Designing a minibinder against ClpS

The target was ClpS from Pseudomonadota, an adapter protein that delivers substrates to the ATP-dependent Clp protease.

Target sequence: MSVQPVEHIEPQAAETELKPPPLFKVLLLNDDFTPMDFVVEVLQRFFHMNTERAVAIMLKVHHEGMAVCGVYPKDIAATKVAQVTEFARKNGHPLACTMEEA

Starting binder, 85 residues in three helices: GNEFDFDEIFAKLDPKDRREFRRILREALKADREIYEKHRGVYKAVMPGGSDSARRELKRVRKEWRKFFKKFLRQFENIFEKALS

Folding the sequences together gives this model.
Amino acid sequence: MSVQPVEHIEPQAAETELKPPPLFKVLLLNDDFTPMDFVVEVLQRFFHMNTERAVAIMLKVHHEGMAVCGVYPKDIAATKVAQVTEFARKNGHPLACTMEEA
Amino acid sequence: GNEFDFDEIFAKLDPKDRREFRRILREALKADREIYEKHRGVYKAVMPGGSDSARRELKRVRKEWRKFFKKFLRQFENIFEKALS
Repeated sequence: MSVQPVEHIEPQAAETELKPPPLFKVLLLNDDFTPMDFVVEVLQRFFHMNTERAVAIMLKVHHEGMAVCGVYPKDIAATKVAQVTEFARKNGHPLACTMEEA
Repeated sequence: GNEFDFDEIFAKLDPKDRREFRRILREALKADREIYEKHRGVYKAVMPGGSDSARRELKRVRKEWRKFFKKFLRQFENIFEKALS
């Protein structure tokens, strides 16, 4: 169990500590308005991809409508979604970033 | 990723084909940025549910860009077919 205190304690069986935490996919969605080089920058900055990998994922988003950018524990995935969304909106782009259980 | 993995295909390109892919990509990204900058005012005007005129213009811009992108995609496919043969 994490060192963080449990905010809503239910007297659940200790078995919950034996299960690995679920992982989450972080997804970028195509929107037809966000420039391709901005998508590449997002992939490099927030998902730490090199240029070739970032371009490959950007092309997949554009061609297939969406792409998985990485798989993370829930809190990290949520942080990635928030960071990408905030960055896109500050730059005037509607780029959508979501997460789903892997 | 099911049927097409750019990373896997790119790894198979010889140095000459990698340089050609990067050249085509650089041209595509430059063209995409130029189209966006040329029409930046229209993009901003439509964000809060703007006019039908602005939305029609944006749809026209996207249609022209898709035609342009198909040209680049065909060039990429030629390189990829070579790597897969």

The site on ClpS combined helical surfaces, around Met36 and from Thr51 to Glu64, with loops carrying Asp32, Phe33, Pro35 and Gly92 to Pro94. All structures and binding effects described here were computed, not measured in a laboratory.

Design 1. F6L and R33H were predicted to impair binding severely relative to the starting binder, which was kept. In the binder, Phe6 on the first helix had rested on target Ala56, while Arg33 on the second had contacted target Pro35 and formed a salt bridge with Asp37. The variant had no reliable pose, leaving the cause unclear.

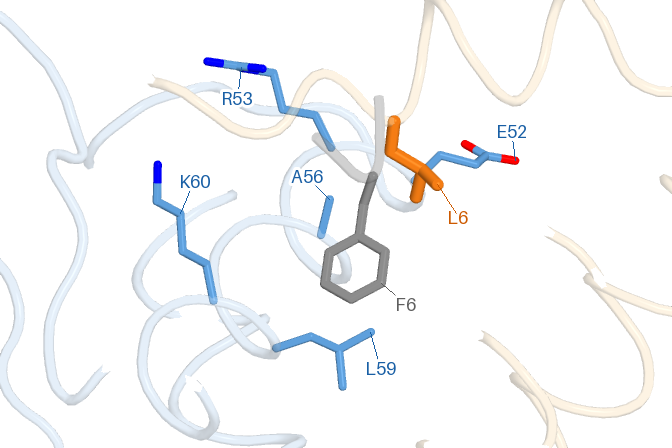
F6L near target Arg53, Ala56 and Leu59, with the old side chain gray, the new one orange and target residues blue. Only one of the repeated predictions is pictured each time, with dashes for its possible hydrogen bonds; the description keeps to bonds found in a majority of the models.

Design 2. F6R and F10M had a negative predicted effect, so the starting binder remained the best design so far. The replaced first-helix rings had lain against target Ala56 and Glu52, respectively. Arginine may fit poorly against a nonpolar alanine, but the placement of this variant was too uncertain to tell.

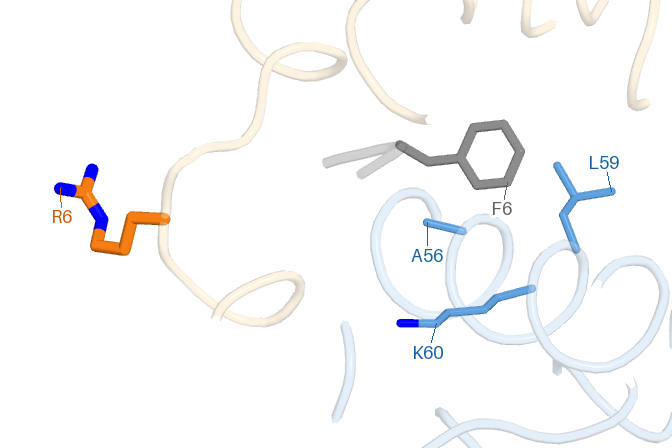
F6R near target Ala56, Leu59 and Lys60, with the variant laid onto the earlier pose.

Design 3. G1M, L25F and L73Y were computed to be favorable and were carried forward. On the binder's second helix, Phe25 kept leucine's contact with target Val55 and also reached Val40. On the third, Tyr73 added target Leu59 to the existing His63 contact, while N-terminal Met1 made no consistent contact. Binder Phe10 also gained target Ala56, Phe21 met Val55, and Arg18 paired with Glu52. The larger rings plausibly covered more hydrophobic surface, although no mutation was tested alone.

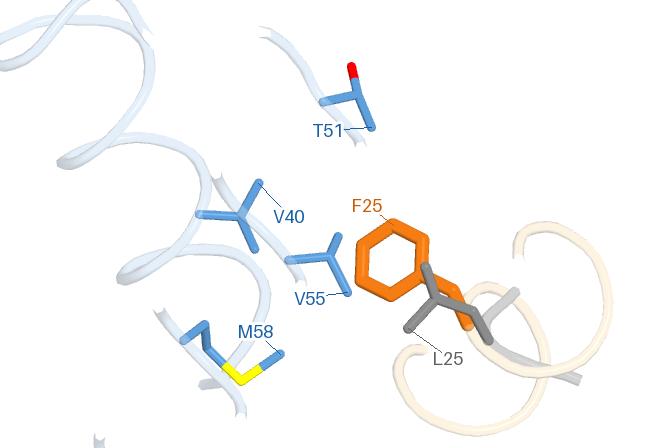
L25F beside target Val40, Thr51, Val55 and Met58.

Design 4. With F6R and F69Q, the predicted effect was strongly negative, and design 3 was retained. Binder Phe6 had contacted target Ala56 and Ile57, and Phe69, on the third helix, had nestled among target Met36, Leu59, His62 and His63. No dependable pose emerged. Putting polar groups into both largely hydrophobic contacts was a possible cause.

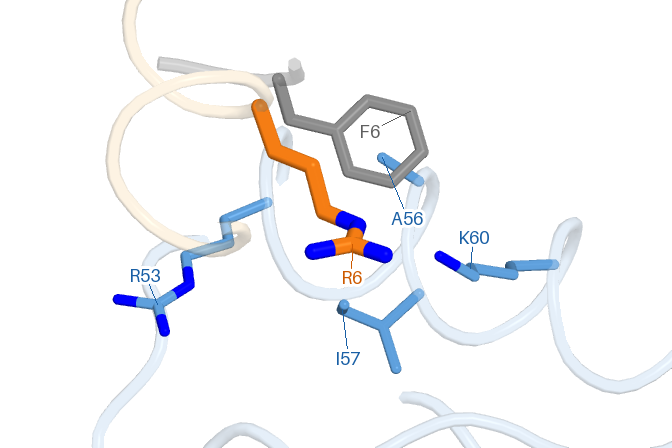
F6R near target Arg53, Ala56, Ile57 and Lys60.

Design 5. D32E and F80Y were predicted to be very harmful and were dropped. Binder Asp32, on the second helix, had lain against target Met36 and hydrogen-bonded to its backbone. The longer glutamate kept both interactions and reached target Pro35, but came close to Asp37, suggesting repulsion between negative charges. Binder Tyr80 lost phenylalanine's faint contact with target Leu59, and the salt bridge from binder Arg18 to target Glu52 disappeared.

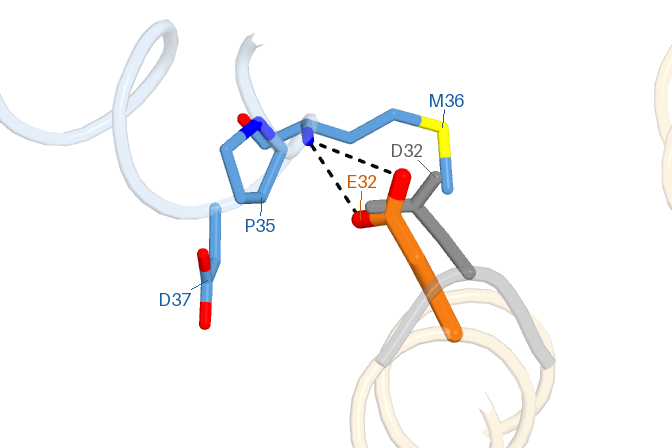
D32E beside target Pro35, Met36 and Asp37.

Design 6. D32M and R62A were computed to be highly unfavorable, leaving design 3 in place. The variant could not be positioned with confidence. Methionine lacks the carboxylate with which binder Asp32 could accept a hydrogen bond from the target Met36 backbone. Alanine could reproduce neither the salt bridge from third-helix Arg62 to target Asp32 nor its reach to Phe33. Either loss might have mattered.

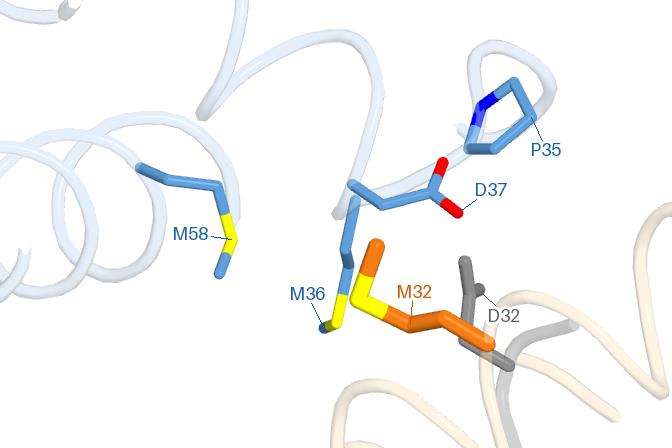
D32M near target Pro35, Met36 and Asp37, with the variant laid onto the earlier pose.

Design 7. F6V and W65K were predicted to improve binding, making this the best design so far. Binder Val6 contacted target Arg53 and Ala56, where phenylalanine had touched Ala56 and Ile57. On the third helix, Trp65 had leaned on target Asp32 and His62, whereas Lys65 only grazed the loop from Asp32 to Pro35. Binder Pro48 gained target Arg89, and Val61 gained Phe33. Removing bulk may have let the binder settle better, and lysine may have suited the acidic loop.

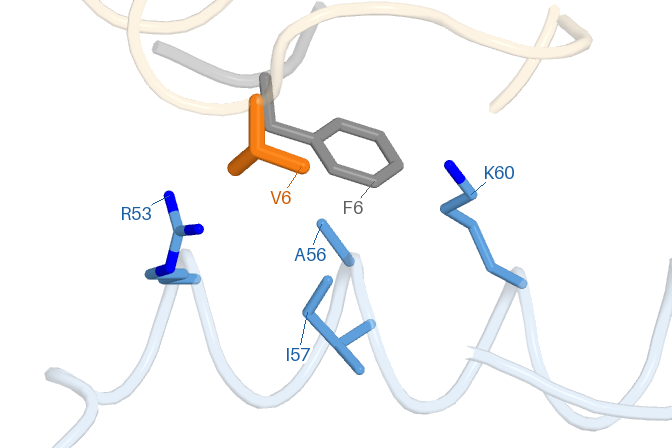
F6V beside target Arg53, Ala56 and Ile57.

Design 8. The predicted effect of N2R, R33Q and R62V was negative, and they were set aside. Binder Gln33 merely brushed target Asp37, without arginine's salt bridge or Pro35 contact. Binder Val62 still touched target Asp32 and Phe33 but could not form a salt bridge, while Arg2 lost asparagine's marginal contacts with target Lys60 and Glu64. Weaker charge pairing with the target's aspartates was a plausible explanation.

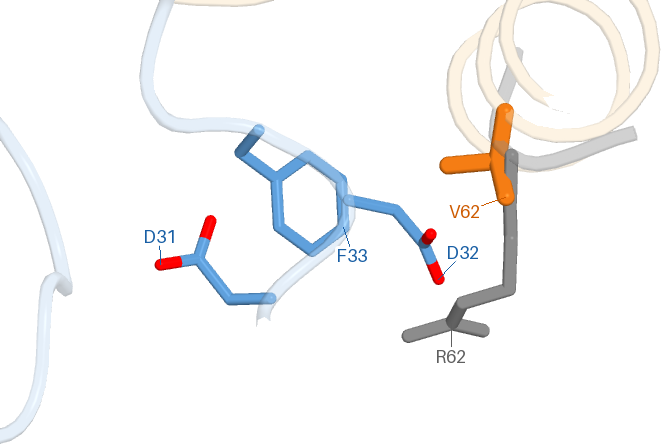
R62V beside target Asp31, Asp32 and Phe33.

Design 9. R33H and Y36W were predicted to be harmless but offered no gain, so design 7 stood. Binder His33 lost arginine's contacts with target Pro35 and Asp37, and Trp36, a turn further along the helix, lost tyrosine's contacts with target Pro35 and His93. Binder Phe25 picked up target Met58. The lost interactions were apparently dispensable here, hinting that position 62 mattered more than position 33 in design 8.

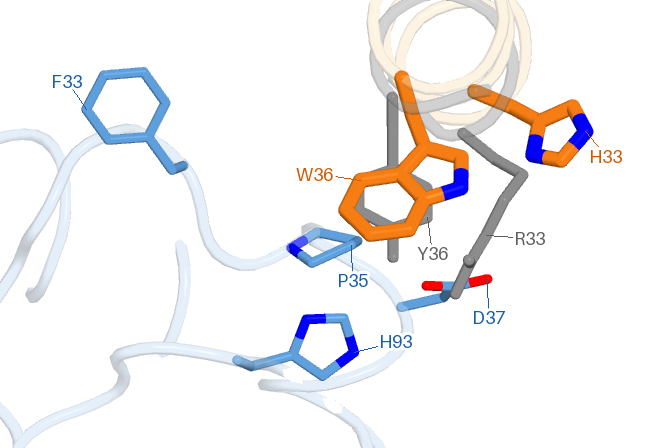
Y36W and R33H near target Phe33, Pro35, Asp37 and His93.

Design 10. Y43R and F69L were predicted to impair binding greatly and were not kept. Binder Leu69 held on to target Met36 and His62 but missed Leu59 and His63, which the ring had reached. On the second helix, Arg43 traded tyrosine's contact with target Phe33 for a hydrogen bond to the Gly92 backbone, and binder Met47 lost its contacts with that loop. The new bond seemingly could not offset the lost aromatic packing.

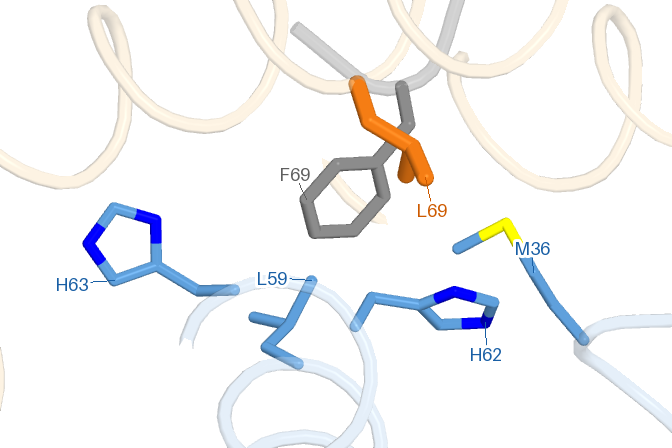
F69L among target Met36, Leu59, His62 and His63.

Design 11. F10I, H39N and M47A were computed to be neutral, and design 7 remained the reference. Binder Ile10 kept target Glu52 but lost Ala56, and position 39 had no stable contact before or after. In a binder loop, Ala47 gave up methionine's contacts with target Arg89 and Gly92 to Pro94. Binder Arg18 also lost its salt bridge to target Glu52. These interactions therefore seemed to contribute little.

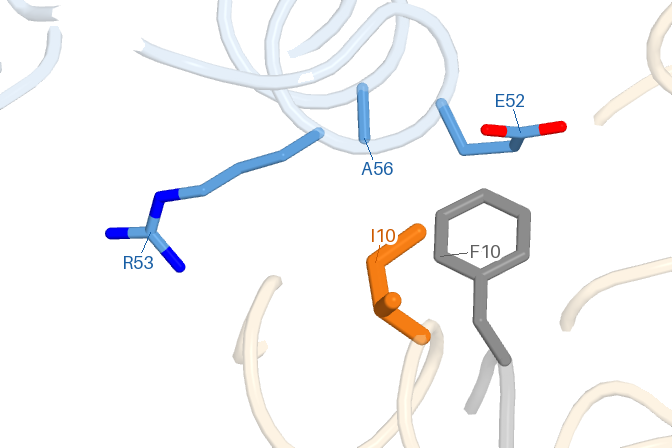
F10I beside target Glu52, Arg53 and Ala56.

Design 12. For Y36N and F69L, the predicted effect was sharply negative, and neither was adopted. Binder Asn36 only skimmed target Pro35 and lacked tyrosine's His93 contact, while Leu69 again fell short of target Leu59 and His63. Since design 9 had tolerated losing the Tyr36 contacts, the recurring F69L was the stronger suspect, although it was never isolated.

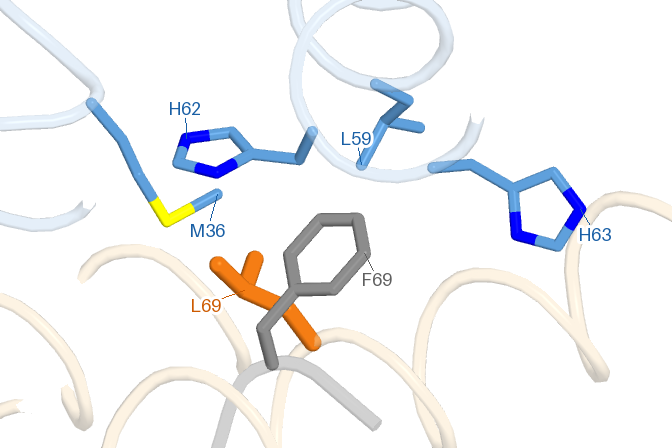
F69L near target Met36, Leu59, His62 and His63.

Design 13. F10H and M47Q were computed to be very unfavorable and were discarded. Binder His10 hydrogen-bonded to target Asn50 in place of phenylalanine's packing against Glu52 and Ala56. Binder Gln47 lost methionine's contacts around target His93, and Val61 lost target Phe33. Alanine had been tolerated at position 47, which pointed tentatively to the more polar side chain at position 10.

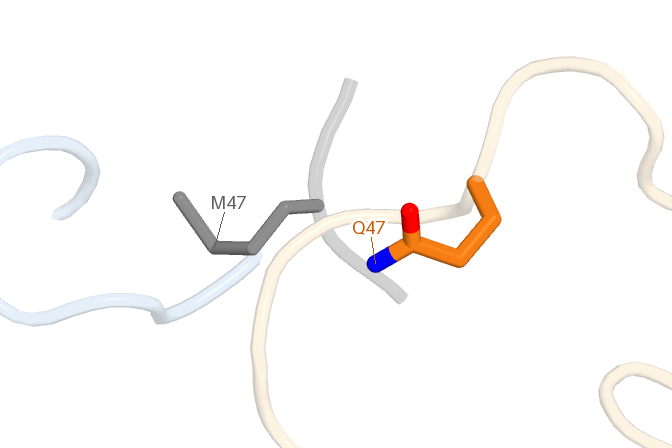
M47Q, with the old binder laid onto the new pose and no target residue close enough to draw.

Design 14. F10P and R62P were predicted to be severely harmful, so design 7 stayed. No credible pose was found. Binder Phe10 had covered target Glu52 and Ala56, and Arg62 had engaged target Asp32 and Phe33. Both lay in helices, where proline removes a backbone hydrogen bond, so the binder's fold may have suffered along with its contacts.

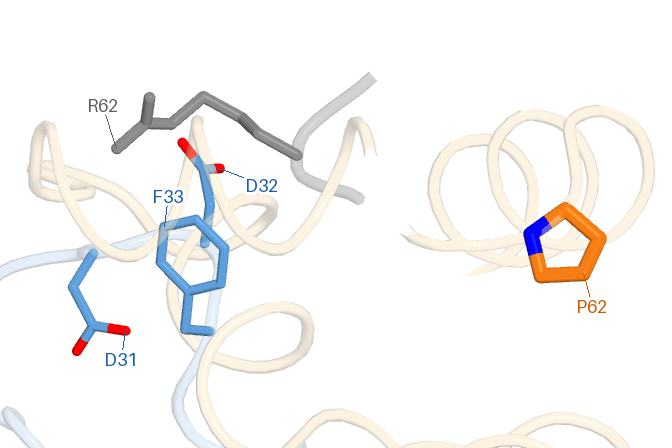
R62P near target Asp31, Asp32 and Phe33, with the variant laid onto the earlier pose.

Design 15. F10H, Y36A and V61L had a large negative predicted effect and were rejected. Binder His10 again exchanged packing on target Glu52 and Ala56 for a hydrogen bond to Asn50. Binder Ala36 lost target Pro35 and His93, and third-helix Leu61, though larger than valine, lost Phe33. The repeated result strengthened the suspicion that position 10 needed a nonpolar side chain.

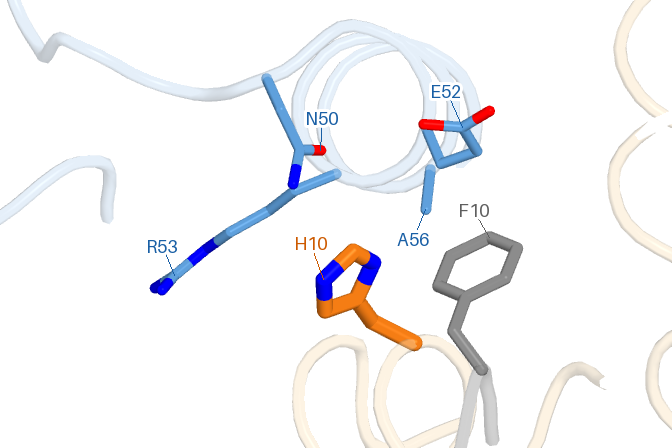
F10H near target Asn50, Glu52, Arg53 and Ala56.

Design 16. D14N and N78R were predicted to be helpful and were kept. Neither binder position, in a loop and on the third helix respectively, touched the target consistently before or after, and binder Phe69 lost target Met36. The contacts did not explain the gain, though the more positive net charge might have suited the site's acidic residues.

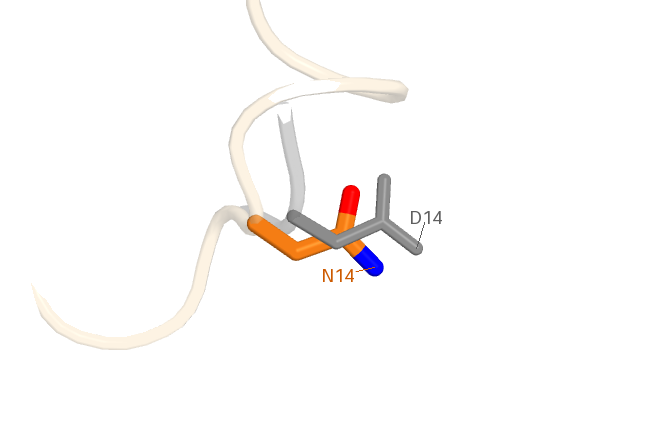
D14N, with no target residue close enough to draw.

Design 16 was the best overall, with a confidently modelled interface and a large predicted improvement over the start. It carried G1M, F6V, D14N, L25F, W65K, L73Y and N78R.

Final sequence: MNEFDVDEIFAKLNPKDRREFRRIFREALKADREIYEKHRGVYKAVMPGGSDSARRELKRVRKEKRKFFKKFYRQFERIFEKALS

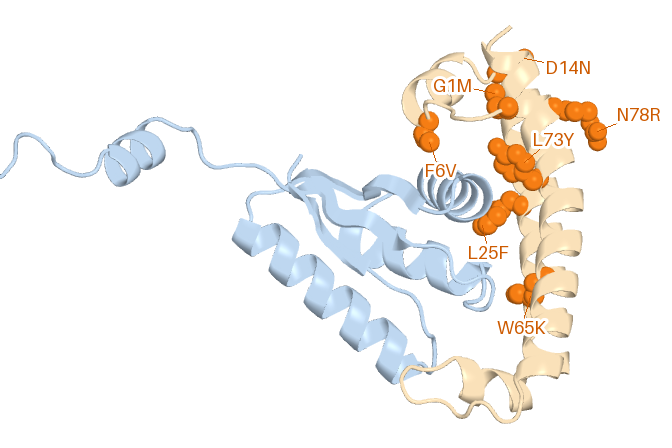
The final complex, with the target pale blue, the binder pale orange and side chains that differ from the start as orange spheres.

The predictions favored hydrophobic coverage of the target's helical face, although mutations always came in groups and single-position preferences remained inferences. The preferred binder had aromatic rings at position 25 against target Val40 and Val55, at 69 against Leu59, His62 and His63, and at 73 against Leu59 and His63. Near target Glu52 and Ala56, binder position 10 accepted phenylalanine or isoleucine, while a compact valine served at position 6.

Among polar contacts, the predictions favored binder Asp32 at the backbone of target Met36, and binder Arg62 paired with target Asp32. Binder Tyr43 and Val61 were retained against target Phe33, whereas the contacts of binder Arg33, Tyr36 and Met47 appeared more expendable. Changes to avoid, judging by the predictions, included arginine at binder position 6, histidine at 10, longer side chains at 32, loss of the charge at 62 or the ring at 69, and proline within the helices.